Biochemist: A phenylalanine near the start of the last helix stands out in the binding site on our target, ribosome-binding factor A from Syntrophobacter fumaroxidans.

The target sequence is: MEYKRADRVADLLRREMADLLLRRIKDPRVSKVTITAIEVTDDLQNAKVFFCLMGAATEEEKRSAALGLNRGKGFMRLELGKRLHLRYLPQLSFHYDSSFEYGDKIERLLKELHKNE

The starting minibinder, 92 residues long, is: SVEYRREVNRPALIILKNFLRHMKRFFRKVKKSGKFSKKIINMFEDIINNIKEMIKLLKLAVVKHDRRISKMFRKLHRKLKKLLKELAKEIQ

Modelled complex:
């Protein structure tokens, strides 16, 4: 398969959004946010932004991070538009990446098996 | 630049390395217990190898600007999610 334009936009968005979060966004709610992946639809209309939090994250911290990301969405779209030279930037949606929390889930399952021993 | 790409990718690299450490620790406990099927052992190995490859690709992306590296990383990330869900089901 050839490199799709959606994949190119996703790669550029991930890089530039990570930089914005690192250098430009001062909201403390997103200080621990790490972008893990971005998926852009083939029509370039939508970008799913997957994120996780460094360290152990409570449900409140996840909700707070999502609120901070959504509050900063307008600023991010403006800055990303400038950096990527896109006439129409994809609509951003933020999705928590729970992949790295499976460690906690697996640990709990293993402890449960230990108890039933 | 290499320095820029290193800085941008560092948080993701830290998360992956920490996760690899966790999964290796759990795998050692699973093997030591002797109570888990060969299927579960193989699933842990697949997950650990997947994480190792993701780390390798992320490090390579710092040094080399190659669209295929990013595509492979995204594929492995999706595979990791699937493998983790399957492992959790199998242990239950």
């Amino acid at each position: 398969m050839e490199y799709k334009r959606a994949d190119r936009v996703a790669d550029l968005l991930r890089r530039e959004m990570a930089d914005l979060l690192l250098r430009r966004i001062k909201d403390p709610r997103v200080s621990k946010v790490t972008i893990t992946a971005i998926e852009v639809t083939d029509d370039l209309q939508n970008a799913k932004v997957f994120f996780c939090l460094m360290g152990a994250a409570t449900e409140e911290e996840k909700r707070s991070a999502a609120l901070g990301l959504n509050r900063g969405k307008g600023f991010m779209r403006l800055e990303l538009g400038k950096r990527l030279h896109l006439r129409y930037l994809p609509q951003l949606s933020f999705h928590y990446d729970s992949s790295f929390e499976y460690g906690d889930k697996i640990e709990r399952l293993l402890k449960e098996l230990h108890k039933n021993e | 630049s290499v320095e820029y790409r290193r800085e941008v990718n560092r948080p993701a690299l830290i998360i992956l390395k920490n996760f690899l450490r966790h999964m290796k620790r759990f795998f050692r406990k699973v093997k030591k217990s002797g109570k888990f099927s060969k299927k579960i052992i193989n699933m842990f190995e697949d997950i650990i190898n997947n994480i190792k490859e993701m780390i390798k690709l992320l490090k390579l992306a710092v040094v080399k600007h190659d669209r295929r590296i990013s595509k492979m990383f995204r594929k492995l990330h999706r595979k990791l999610k699937k493998l983790l869900k399957e492992l959790a089901k199998e242990i239950q």

How do they meet?

Structural biologist: That is target Phe100, touched by binder Ile15, Leu16 and Phe19 on helix 1. Binder helices 1 and 3 also reach the target's strands and its highly charged first helix. Every structure and outcome here is computed, and none is measured. Each variant is built on and compared with the best design so far, the reference.

Biochemist: What does Tyr4Lys + Glu7Lys do in helix 1?

Structural biologist: Predicted affinity is about the same, so the reference stays. Tyr4 lies against target Arg15 and Asp19. Lys4 keeps the Asp19 contact and forms a salt bridge with target Glu16, but sits near target Arg83, while Lys7 approaches target Arg23, which Glu7 only grazes. Attraction and repulsion may cancel.

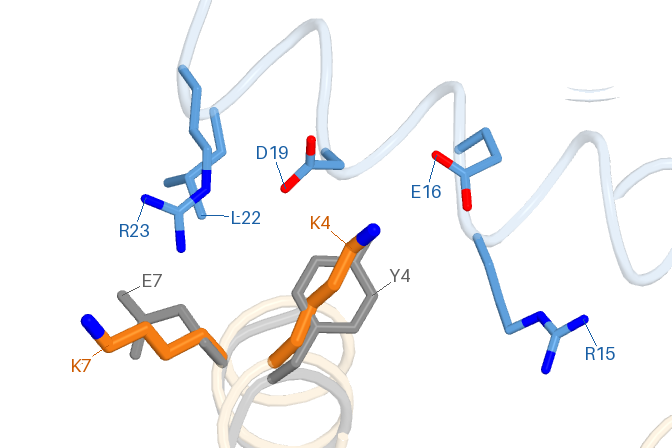
Tyr4Lys + Glu7Lys, with old side chains gray, new ones orange, and target Arg15, Glu16, Asp19 and Arg23 blue. The close-ups each come from a single predicted structure, whose polar contacts are dashed; the text counts only contacts that most of the models share.

Biochemist: And Arg67Pro, at the start of helix 3?

Structural biologist: Predicted affinity is much higher, and this becomes the reference. Both side chains rest on target Tyr3. Binder Arg68 now reaches target Met1, and binder Ser70 hydrogen-bonds to target Asp11, which loses its salt bridge to binder Arg74. Proline suits a helix's first turn, so it may steady the local backbone.

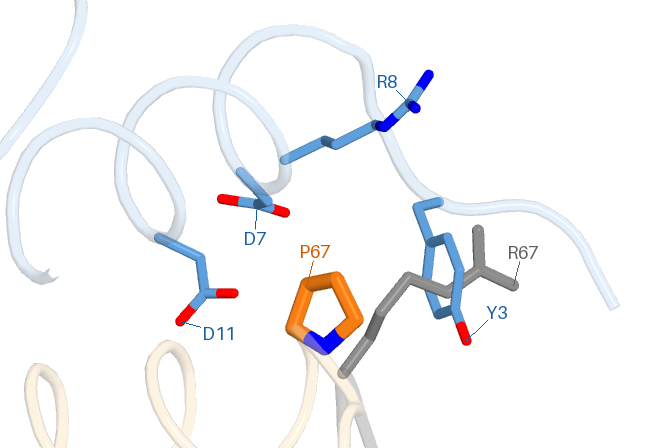
Arg67Pro beside target Tyr3, Asp7, Arg8 and Asp11.

Biochemist: How does Phe19Tyr + Arg25Lys fare?

Structural biologist: The pair is predicted to impair binding and is dropped. Tyr19 keeps the contact with target Phe100 and adds hydrogen bonds to the backbone of target Ser99 and Gly103. Binder position 25 has no lasting contact either way. Burying a hydroxyl may cost more than those bonds repay, though neither swap is isolated.

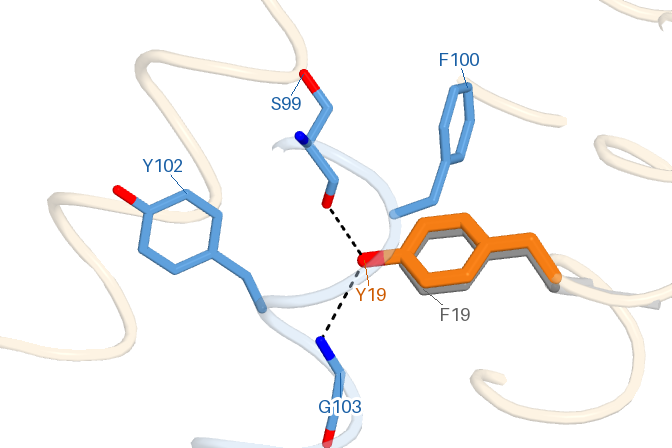
Phe19Tyr with target Ser99, Phe100 and Gly103.

Biochemist: What about Pro67Ser + Arg78Lys in helix 3?

Structural biologist: Predicted affinity is much lower, so neither is kept. Ser67 only brushes target Tyr3, where proline sits snugly, while Lys78 preserves arginine's salt bridge to target Glu39. Losing proline's rigidity is a plausible cause, but the lysine may contribute.

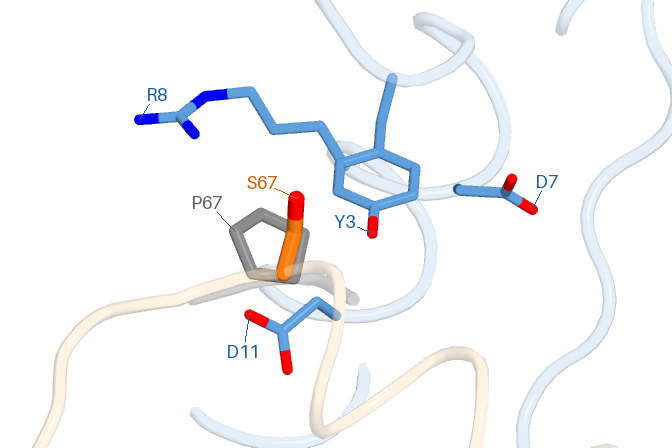
Pro67Ser near target Tyr3 and Asp11.

Biochemist: And Glu7Asp + Met23Asn in helix 1?

Structural biologist: This variant is predicted to impair binding, and the reference stands. There, Glu7 pairs with target Arg23 and Met23 lies against target Ile106. Neither replacement holds a steady contact. Both may be too short, and polar asparagine is a poor partner for isoleucine.

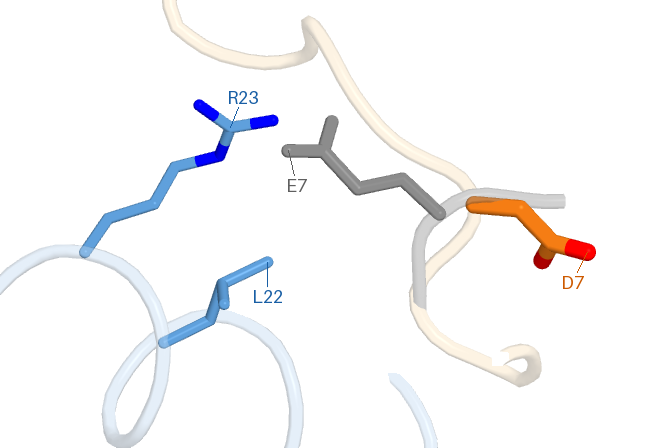
Glu7Asp with target Leu22 and Arg23.

Biochemist: What happens when Arg74Glu reverses a charge on helix 3?

Structural biologist: Predicted affinity is far lower, so arginine stays. Its salt bridge to target Asp7 disappears. Glu74 instead pairs with target Arg14 and touches target Ala37, while binder Asn9 loses its hydrogen bond to that arginine. An acid probably sits badly near target Asp7, Asp11 and Glu39, even with a new partner.

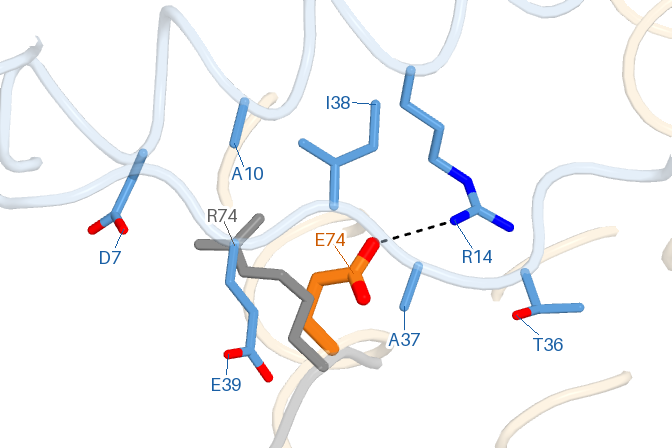
Arg74Glu among target Asp7, Arg14, Ala37 and Glu39.

Biochemist: What does Pro67Ser do alone?

Structural biologist: It is predicted to impair binding, and proline is retained. Serine still touches target Tyr3 and adds target Arg8 and Asp11, but binder Arg68 leaves target Met1. Backbone shape seems to matter more here than extra contacts. The larger predicted loss with Arg78Lys included suggests that swap has its own cost.

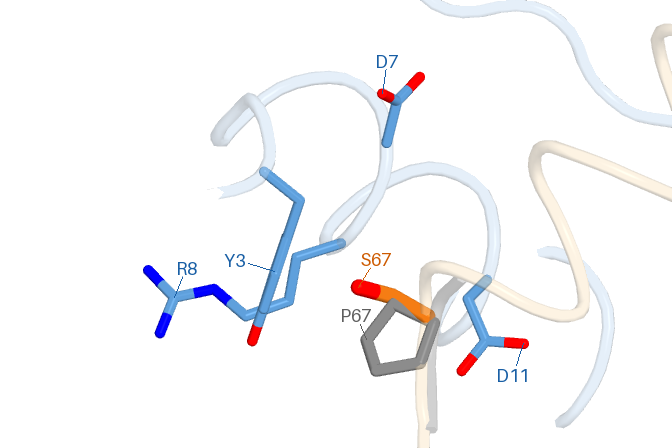
Pro67Ser alongside target Tyr3, Arg8 and Asp11.

Biochemist: How about Phe26Leu, further along helix 1?

Structural biologist: It is predicted to improve binding greatly, giving a new reference. Leucine keeps phenylalanine's contacts with target Gly103, Ile106 and Glu107 but gives up Leu110. Binder His22 now settles against target Gly103 and Asp104 and hydrogen-bonds to Glu107. The smaller side chain may let the helices fit together better.

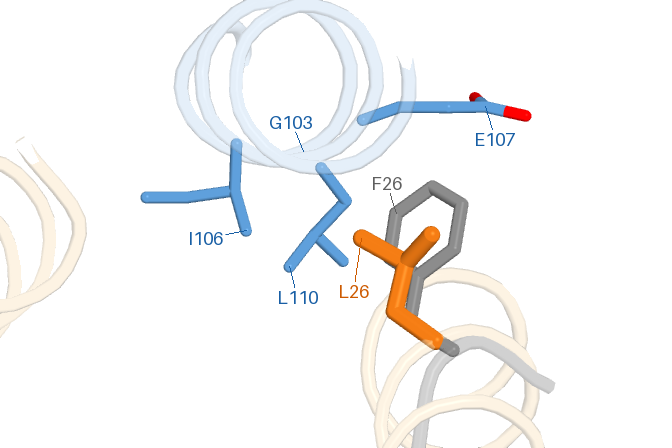
Phe26Leu facing target Gly103, Ile106, Glu107 and Leu110.

Biochemist: And Tyr4Lys + Lys85Glu?

Structural biologist: Predicted affinity hardly moves, and neither is carried forward. In this reference, Tyr4 hydrogen-bonds to target Glu16 and the backbone of target Arg15. Lysine substitutes a salt bridge to Glu16, again near target Arg83. On binder helix 3, position 85 only skims target Tyr102 with either charge.

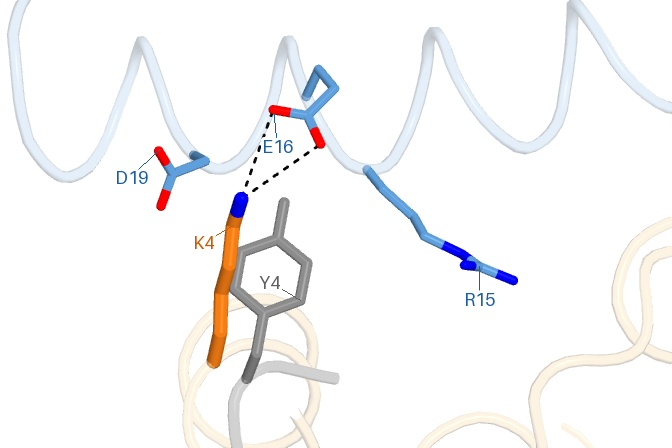
Tyr4Lys with target Arg15, Glu16 and Asp19.

Biochemist: Arg74Lys keeps the positive charge. What follows?

Structural biologist: Predicted affinity is lower, so the reference holds. Lysine makes only glancing contact with target Asp7, arginine's salt-bridge partner, and binder Lys71 loses its own bridge to that aspartate. Charge alone appears insufficient; arginine's reach and broad hydrogen-bonding tip probably matter.

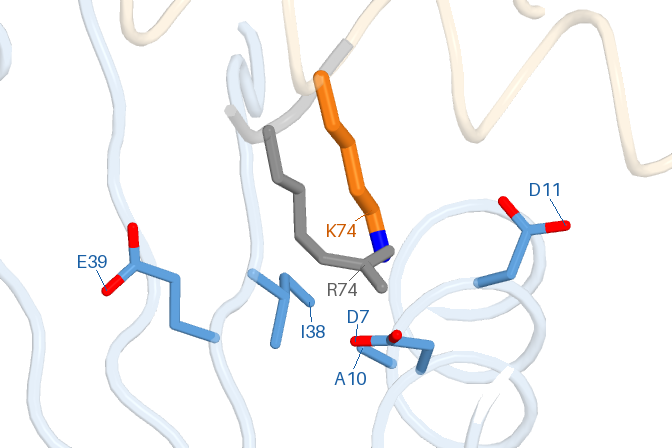
Arg74Lys near target Asp7, Ala10, Asp11 and Ile38.

Biochemist: What about Leu84Ala in helix 3?

Structural biologist: Predicted binding is essentially unchanged, and leucine stays. Leucine touches target Ser99 and Tyr102, whereas alanine keeps only the tyrosine. The extra bulk seems dispensable.

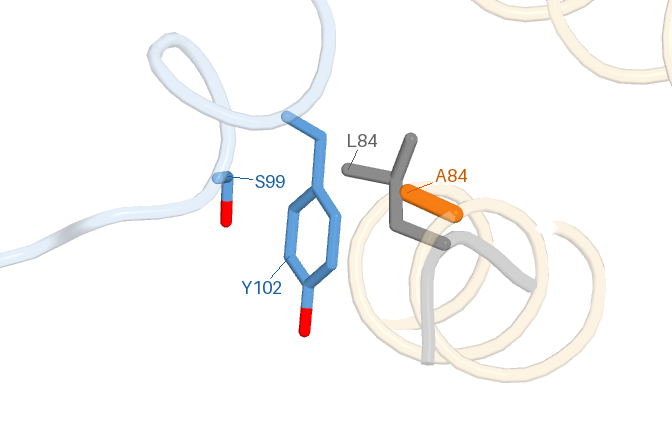
Leu84Ala beside target Ser99 and Tyr102.

Biochemist: And Tyr4Lys by itself?

Structural biologist: Predicted affinity is level with the reference, which stays. Hydrogen bonds again give way to a salt bridge with target Glu16, with like-charged target Arg83 nearby and the contact with target Asp19 preserved. It looks like an even trade.

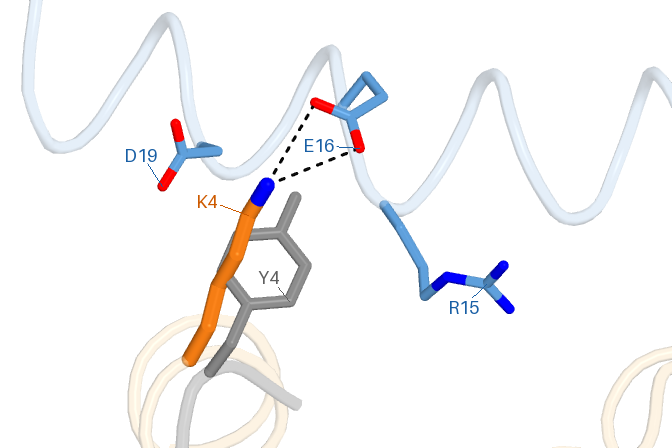
Tyr4Lys next to target Arg15, Glu16 and Asp19.

Biochemist: What does Phe19Ala do?

Structural biologist: Removing the ring is predicted to impair binding, so the swap is dropped. Alanine still touches target Phe100, and binder His77 gains a contact there too. Presumably a methyl group covers that aromatic surface less well than a ring does.

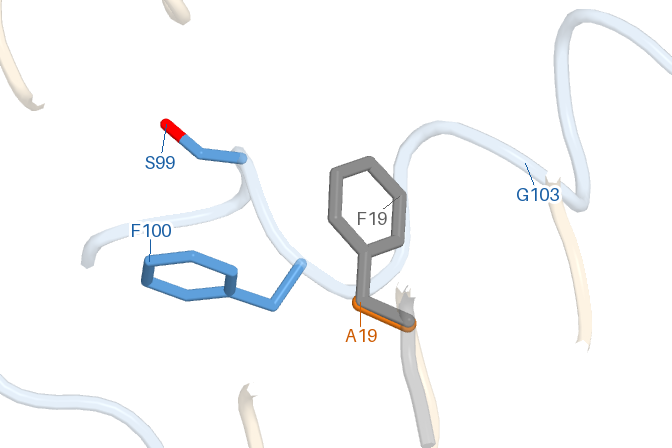
Phe19Ala with target Ser99, Phe100 and Gly103.

Biochemist: How does His65Asp + Ser70Gly fare?

Structural biologist: Predicted affinity is higher, and both swaps enter the reference. In the loop before helix 3, His65 only grazes target Asp11 and Arg15, whereas Asp65 forms salt bridges with target Arg8 and Arg15. Within the helix, Gly70 gives up serine's hydrogen bond to target Asp11. The new charge pairing could explain the gain, but neither swap appears alone, so the credit belongs to the pair.

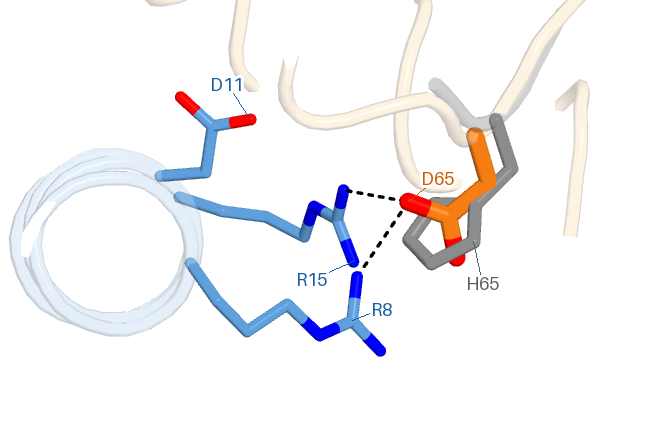
His65Asp with target Arg8, Asp11 and Arg15.

Biochemist: And Tyr4Phe + Arg25Lys?

Structural biologist: No real change in affinity is predicted, and neither is adopted. Phe4 lies against target Arg15, Glu16 and Asp19 as tyrosine does, without the hydrogen bond to Glu16. Binder position 25 still has no steady partner. The hydroxyl appears to add little.

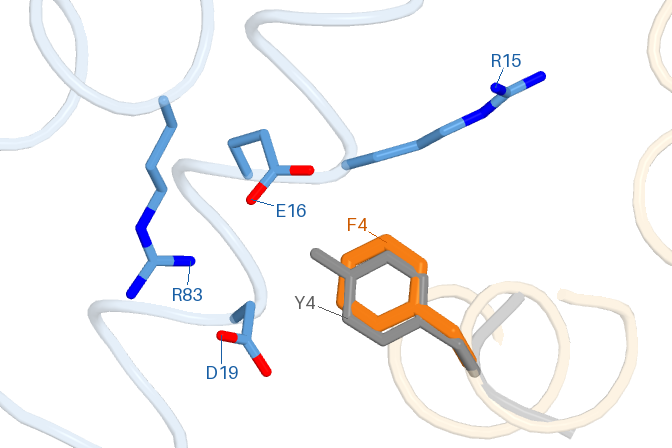
Tyr4Phe among target Arg15, Glu16, Asp19 and Arg83.

Biochemist: What about Ile15Leu + Leu26Ser?

Structural biologist: Predicted affinity is similar, leaving the reference in place. Leu15 keeps target Cys52 and Phe100 but loses Thr34. Ser26 exchanges leucine's packing for a hydrogen bond to target Glu107, and binder His22 shifts its bond from that glutamate to the backbone of target Gly103. These polar contacts may offset the lost packing.

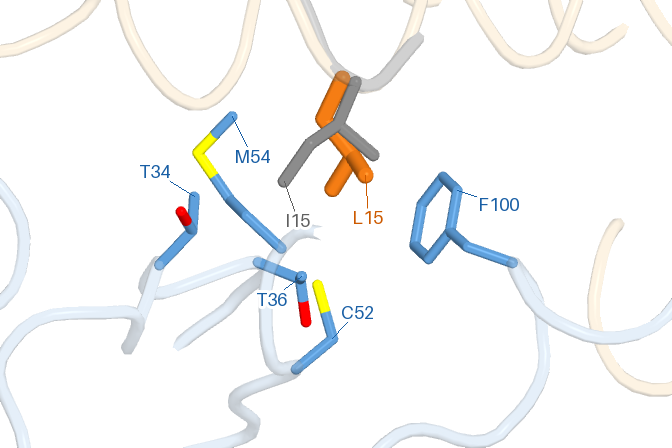
Ile15Leu near target Thr34, Cys52 and Phe100.

Biochemist: And Glu7Asp + Ile15Leu?

Structural biologist: The pair leaves predicted binding much as it is and is not kept. Asp7 forms a salt bridge with target Arg23, which Glu7 scarcely reaches in this reference. Leu15 trades target Thr34 for Met54. Tolerance of aspartate here hints that Met23Asn is the costly half of Glu7Asp + Met23Asn, although the backgrounds differ.

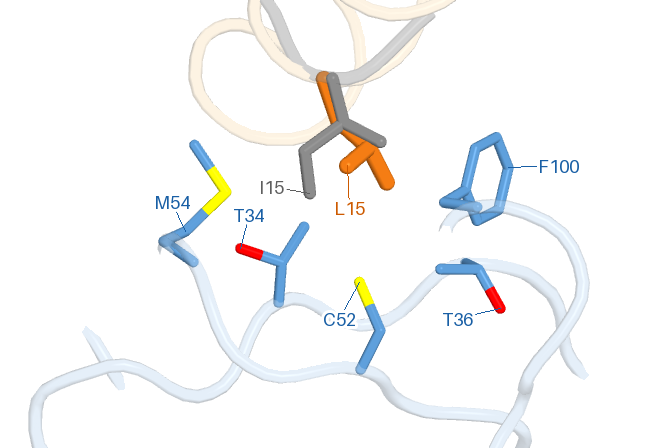
Ile15Leu with target Thr34, Cys52, Met54 and Phe100.

Biochemist: What happens with Phe19Arg?

Structural biologist: Predicted affinity is about the same, so phenylalanine remains. Arginine also lies against target Phe100 and adds hydrogen bonds to the side chain and backbone of target Ser99. Its long, flexible stem may supply the coverage alanine lacks. The contacts alone don't explain why the tyrosine variant fares worse.

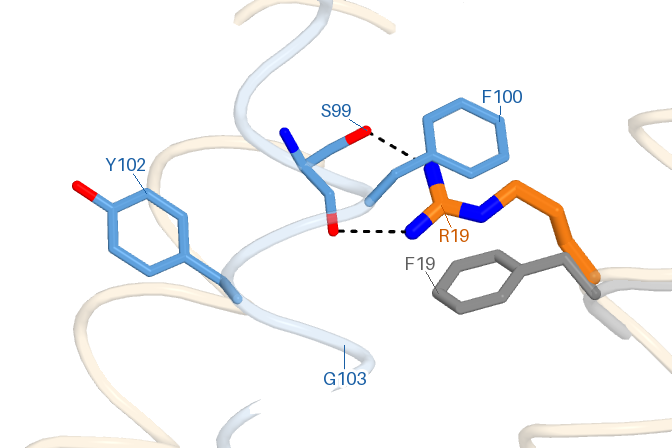
Phe19Arg beside target Ser99, Phe100 and Tyr102.

Biochemist: Which design ranks highest overall?

Structural biologist: The one carrying Phe26Leu + His65Asp + Arg67Pro + Ser70Gly. Its predicted affinity is much higher than the starting design's, and its interface is modelled with confidence.

Its sequence is: SVEYRREVNRPALIILKNFLRHMKRLFRKVKKSGKFSKKIINMFEDIINNIKEMIKLLKLAVVKDDPRIGKMFRKLHRKLKKLLKELAKEIQ

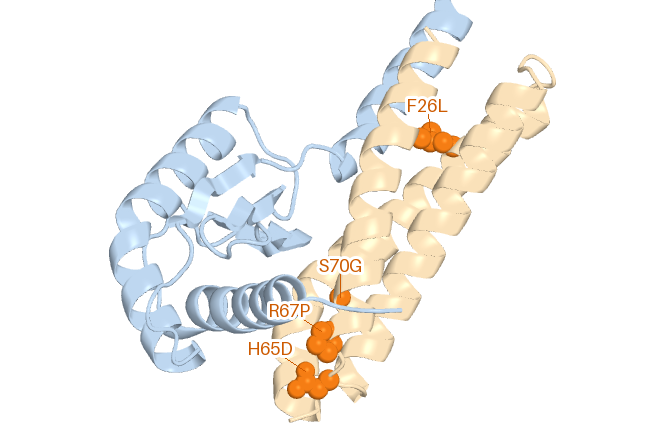
The whole final complex, with the target pale blue, the binder pale orange and side chains that differ from the start as orange spheres.

Biochemist: So what does this target want from a binder?

Structural biologist: Along its last helix, the predictions favor well-fitted, largely nonpolar coverage. Target Phe100 takes isoleucine or leucine at binder position 15 and a substantial side chain at 19, either phenylalanine or arginine. Opposite target Gly103 and Ile106, binder position 26 does better with leucine than phenylalanine, and serine is tolerated alongside Ile15Leu.

Near the target's N-terminus, they favor binder Pro67 at the start of helix 3, binder Arg74 facing target Asp7, and binder Asp65, together with Gly70, pairing with target Arg8 and Arg15. Binder positions 4 and 84 are more forgiving.

They argue against alanine at binder position 19, serine or arginine at 67, and glutamate or lysine at 74. Less certainly, since these come only in pairs, they also disfavor Phe19Tyr, Met23Asn and Arg78Lys.